A surface that mixes exposed nonpolar side chains, backbone polar groups and charged lysines poses a chemical problem: a binder has to cover the greasy parts without stranding the polar ones away from water. Here that surface belongs to a bacterial high-potential iron-sulfur protein, where a short helical stretch meets several loops, and the binder is a 116-residue nanobody. Every structure and binding effect described here is computed, not measured.

Target sequence: MTKHTADTNRRRFIKLTVTGLAAAPLANAMFSGSAEAADMVSESEPTAVALKYKMDATKAPERKDKSAFCNNCSLYTGKPGDANGPCTVFGGKLVSSKGWCASWVKKA

Starting nanobody: QLQLVESGGGLVQAGGSMRLSCAASGTSSIIWNGWHRQAPGKQRELVAKIVFDKTNYDDSVKGRFTISRDNTKNTVYLQMNSLKVEDTAVYYCAAIVGSEDAEEYWGQGTQVTVSS

Residues are numbered sequentially along each chain, not by an antibody scheme. Each mutant is made from, and compared with, the baseline, meaning the best design so far.

Q: We are deciding which designs to keep, so should the binder's N56A mutant bind worse than the starting baseline?

A: No, it is predicted to bind far better, and N56A is carried forward. This CDR2 position rests against target V105 as either asparagine or alanine. A small nonpolar group plausibly suits the valine better than an amide that must shed water. The gain comes even though framework E45 loses its salt bridge to target K64.

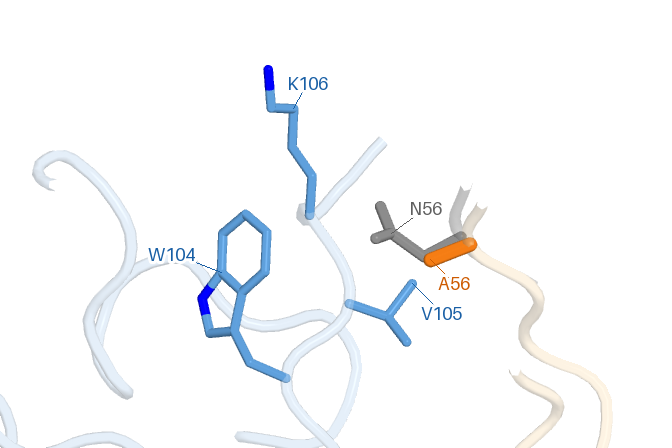
N56A beside target W104, V105 and K106, with the old side chain gray, the new one orange and target residues blue. Only one of the repeated predictions is pictured each time, with dashes for its possible hydrogen bonds; the text follows the consensus of the predictions, so the two can differ.

Q: Imagine a binder that differs from the baseline only by G98F. How would its affinity compare?

A: Predicted affinity is lower, so glycine stays. In CDR3, G98 only grazes target T47, whereas phenylalanine reaches target T47, L51 and V89. Binder I31 loses its own contact with V89, suggesting that the ring displaces a useful neighbor.

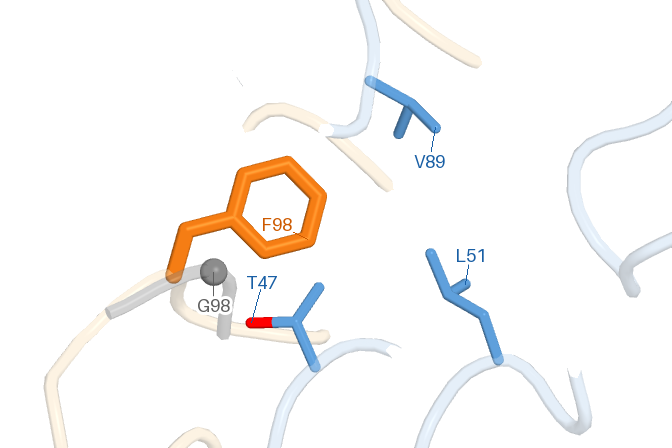
G98F with target T47, L51 and V89.

Q: If I introduce F52L, does binding go down?

A: No, it is predicted to hold about steady, and the baseline keeps F52. This CDR2 ring lies against target L75, T88 and V89, while leucine retains only T88. The ring's extra reach apparently adds little.

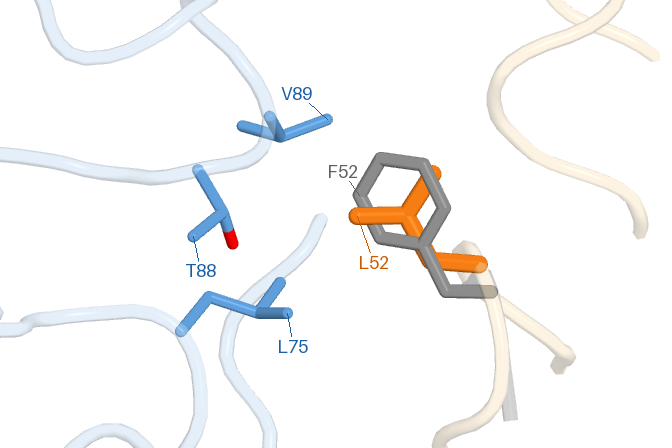
F52L with target L75, T88 and V89.

Q: Is the effect of W32T on affinity positive, negative or null?

A: Roughly null in the prediction, so it is not adopted. In CDR1, W32 meets target L51 and S103 and hydrogen-bonds to the backbone of target A102. Threonine replaces all this with a hydrogen bond to S103, which may offset the lost packing.

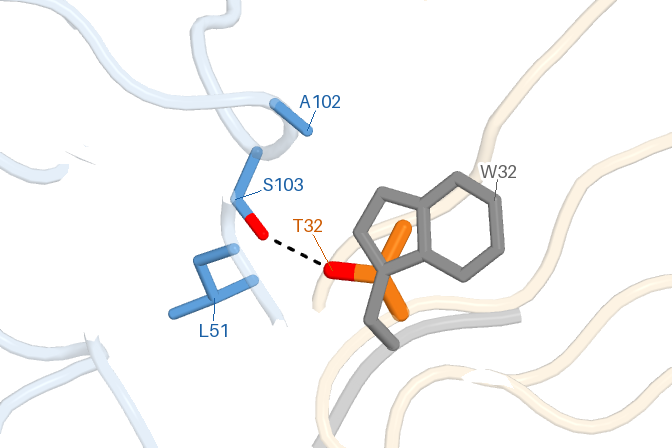
W32T with target L51, A102 and S103.

Q: Does the W32N mutant lose affinity for the target?

A: Yes, a loss is predicted, and the baseline stands. Asparagine preserves the hydrogen bond to the target's A102 backbone but gives up target L51 and S103. That bond alone seems insufficient.

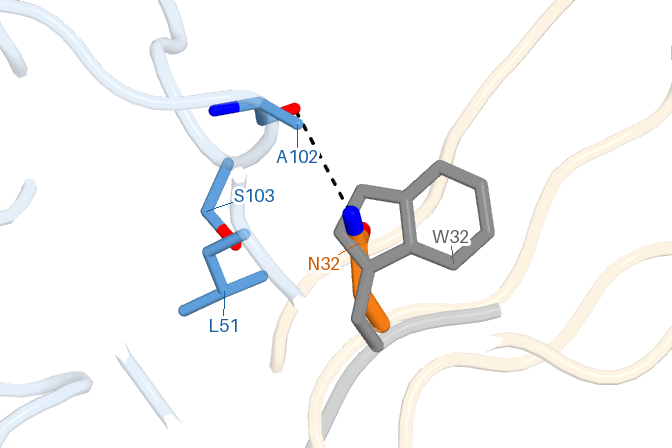
W32N with target L51, A102 and S103.

Q: Should the F52I mutant bind worse than the baseline?

A: No, it is expected to bind about the same, and F52 remains. Like leucine, isoleucine holds target T88 and lets go of L75 and V89. Nonpolar bulk against T88 may be all this position needs.

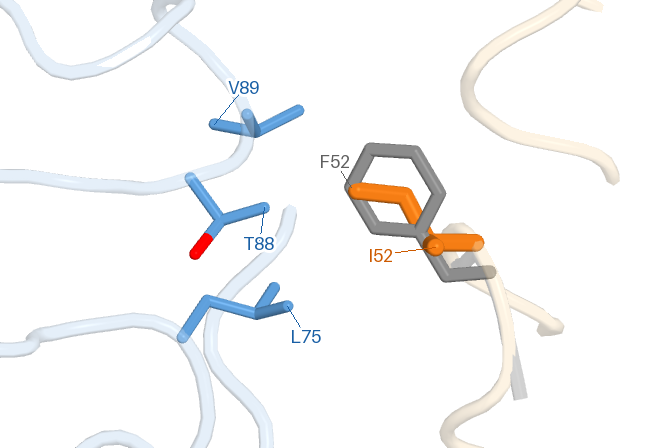
F52I with target L75, T88 and V89.

Q: Suppose the only substitution is E100D. How would affinity compare?

A: Computed affinity is comparable, leaving the baseline unchanged. E100 in CDR3 merely brushes target P46, and the shorter aspartate has no lasting contact. With the charge conserved, there is probably little to lose.

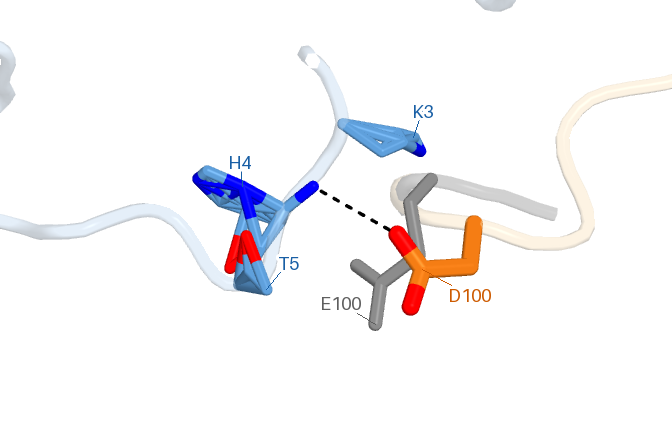
E100D with target K3, H4 and T5.

Q: If I introduce I96F, does binding go down?

A: Yes, predicted binding drops steeply, so I96 is retained. This CDR3 isoleucine sits against A50 and L51 on the target's helix. A rigid ring may not fit there, but the mutant cannot be placed reliably on the target, so its contacts are unknown.

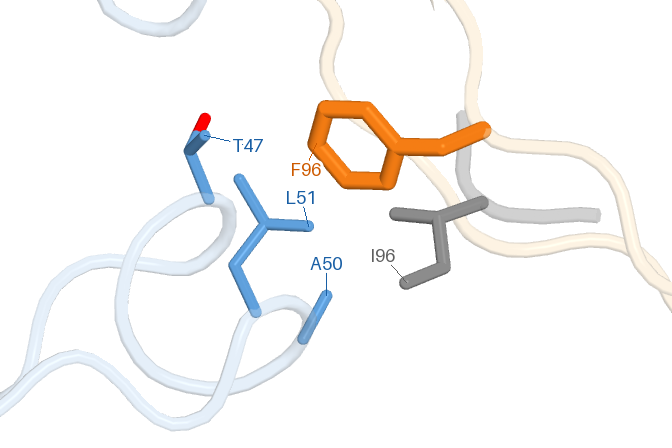
I96F with target T47, A50 and L51.

Q: Is the effect of I31Q positive, negative or null?

A: Strongly negative, as modelled, and it is set aside. I31 in CDR1 covers target L51 and V89, whereas glutamine hardly reaches V89. A polar amide is probably a poor partner for this greasy patch. Binder A102 also loses target P46, and the return of the salt bridge from binder E45 to target K64 does not compensate.

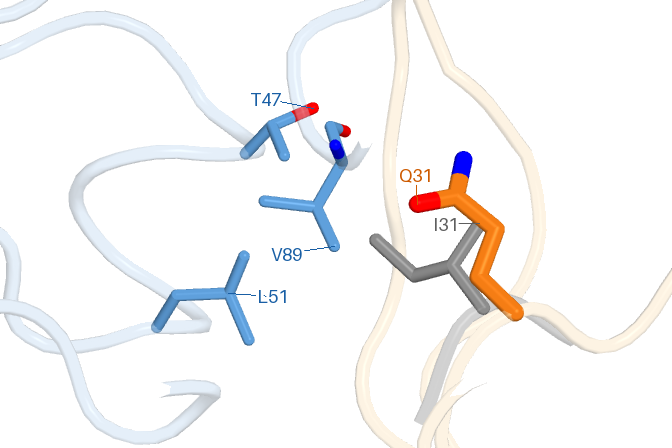
I31Q with target T47, L51 and V89.

Q: Does the A56L mutant lose affinity?

A: Yes, a large loss is predicted, and alanine stays. A56 fits against target V105, while leucine meets target W104 instead. Since asparagine and leucine both trail far behind alanine, small size seems to matter more than nonpolar character alone.

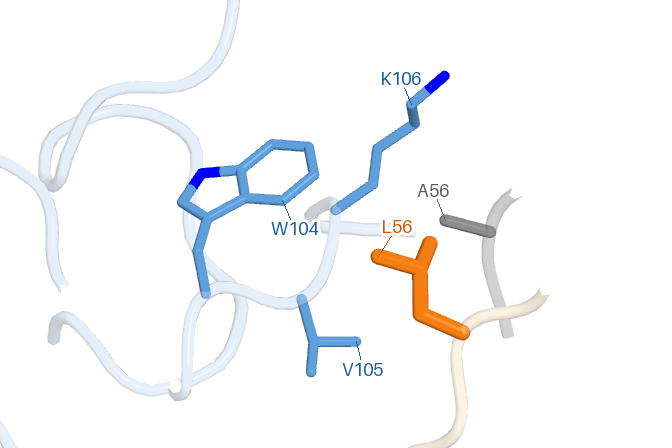
A56L with target W104, V105 and K106.

Q: Should we expect the E104Q mutant to bind worse than the baseline?

A: Yes, it is predicted to bind worse, so E104 is kept. The salt bridge from this CDR3 glutamate to target K52 becomes a hydrogen bond from a neutral amide. The two side chains are similar in shape, which points to charge as the useful feature.

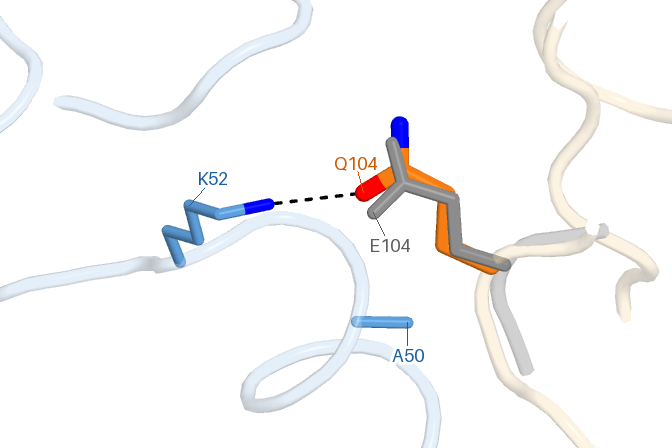
E104Q with target A50 and K52.

Q: Imagine the baseline carrying I96W. How would its affinity compare?

A: Modelled affinity is far lower, and isoleucine stays against target A50 and L51. The tryptophan mutant has no trustworthy placement from which to read contacts. With two aromatic residues faring this poorly, the space beside the helix is probably too tight for a ring.

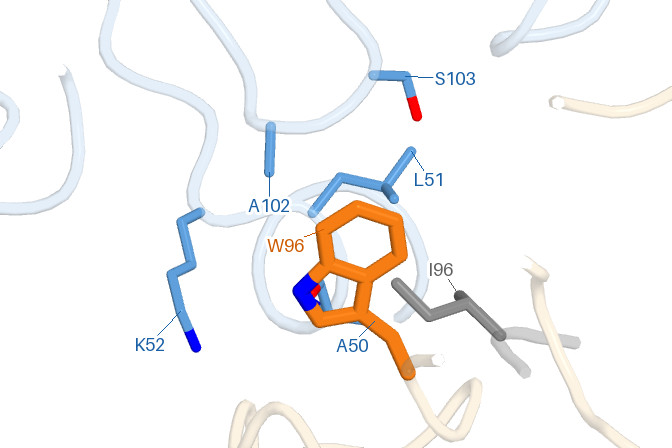
I96W with target A50, L51, K52, A102 and S103.

Q: If I introduce E100Y, does binding go down?

A: Yes, it is predicted to fall, and the substitution is dropped. Tyrosine, like glutamate, only skims target P46, so the contacts do not explain the decline.

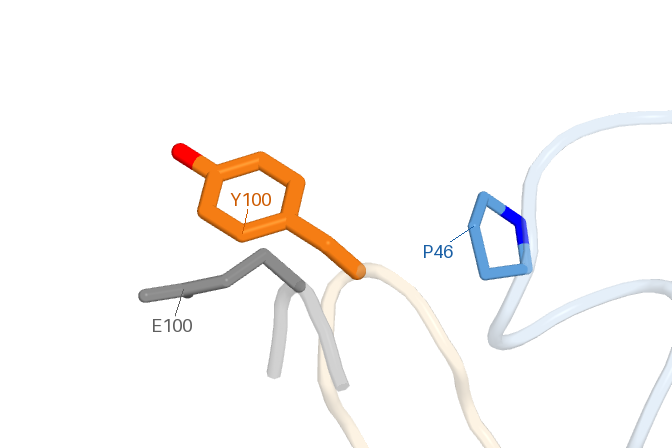
E100Y with target P46.

Q: Is the effect of W32Y on affinity positive, negative or null?

A: Positive in the prediction, and W32Y joins the baseline. Tyrosine keeps the packing against target L51 and S103 without the hydrogen bond to target A102. The smaller ring may settle more comfortably on this surface.

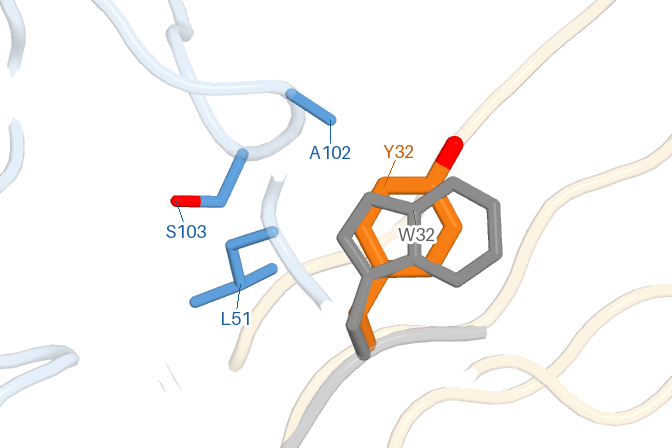
W32Y with target L51, A102 and S103.

Q: Does the S99G mutant lose affinity for the target?

A: No, it is predicted to gain affinity, and S99G is carried forward. In CDR3, S99 has no persistent contact with the target, whereas glycine's backbone hydrogen-bonds to target T47. Glycine's flexibility may let the loop turn toward the helix. Binder D58 also gains a salt bridge to target K64, which could contribute.

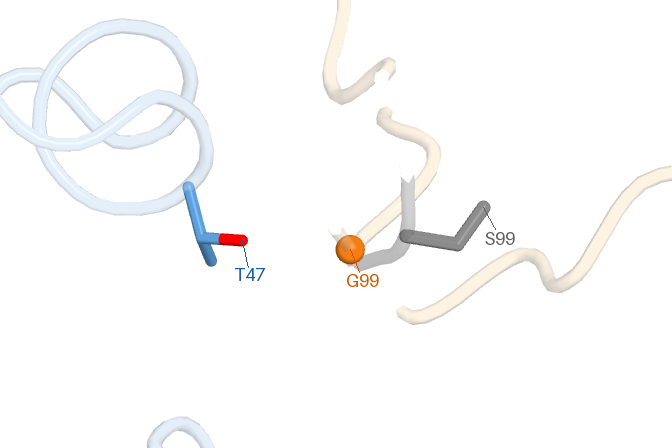
S99G with target T47.

Q: Should the G98S mutant bind worse than the baseline?

A: No, it is expected to bind about the same, and G98 remains. Both residues only graze target T47, and the salt bridge from binder D58 to target K64 disappears at no evident cost. Serine is perhaps small enough to avoid the crowding suspected with phenylalanine.

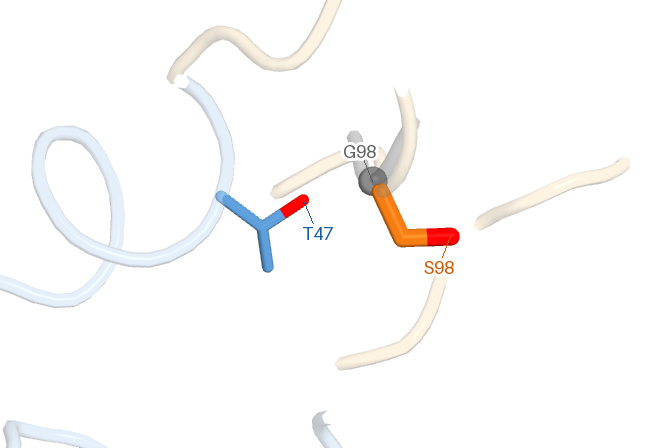
G98S with target T47.

Q: Imagine a binder that differs from the baseline only by Y32H. How would its affinity compare?

A: Predicted affinity is roughly unchanged, so tyrosine stays. In this baseline Y32 lies against target A102 and S103. Histidine packs against S103 and hydrogen-bonds to it, which may balance the loss of target A102 and of the contact between binder I31 and target V89.

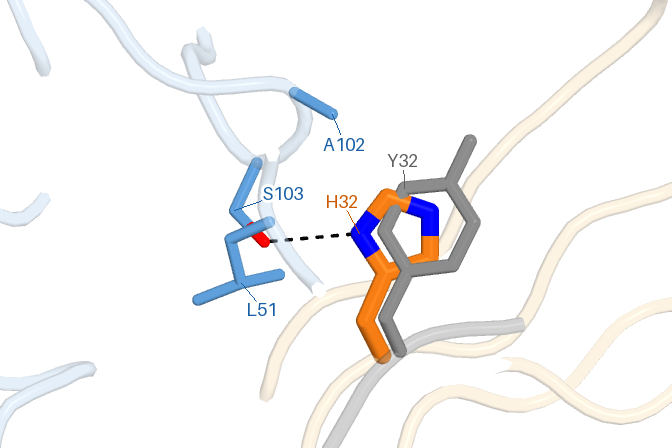
Y32H with target L51, A102 and S103.

The best design overall is W32Y+N56A+S99G. It is predicted to bind far better than the start, and its interface is modelled with confidence.

Final nanobody: QLQLVESGGGLVQAGGSMRLSCAASGTSSIIYNGWHRQAPGKQRELVAKIVFDKTAYDDSVKGRFTISRDNTKNTVYLQMNSLKVEDTAVYYCAAIVGGEDAEEYWGQGTQVTVSS

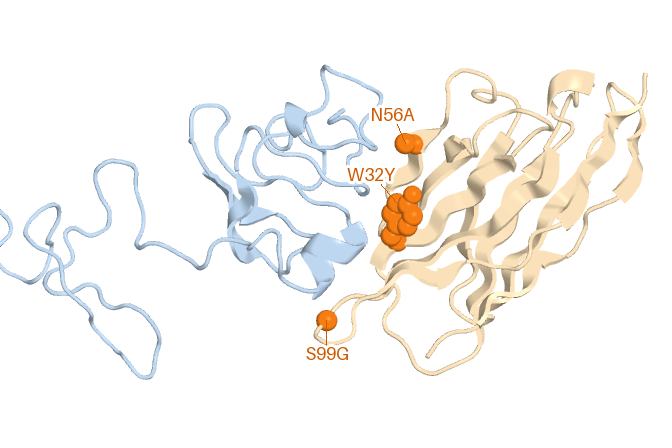
The whole final complex, with the target pale blue, the binder pale orange and the side chains that differ from the start as orange spheres.

Against this target, the predictions favor branched nonpolar side chains around the helix: binder I31 on target L51 and V89, and binder I96 on target A50 and L51. Binder position 52 accepts phenylalanine, leucine or isoleucine against target T88. Binder position 32 does best with a single ring, tyrosine or histidine, on target S103. Small residues are preferred at two binder positions, alanine at 56 near target V105 and glycine at 99 beside target T47.

Among the polar contacts, the predictions favor a negative charge at binder position 104, opposite target K52. Binder K49 hydrogen-bonds to the backbone of target A102 and W104, and binder V51 and K54 add packing, though none of these three is varied. Salt bridges to target K64 appear dispensable.

The binder substitutions most worth avoiding, by these predictions, are aromatic rings at 96, a polar amide at 31, and residues as large as asparagine or leucine at 56. Lesser penalties attach to phenylalanine at 98, tyrosine at 100, asparagine at 32 and neutral glutamine at 104.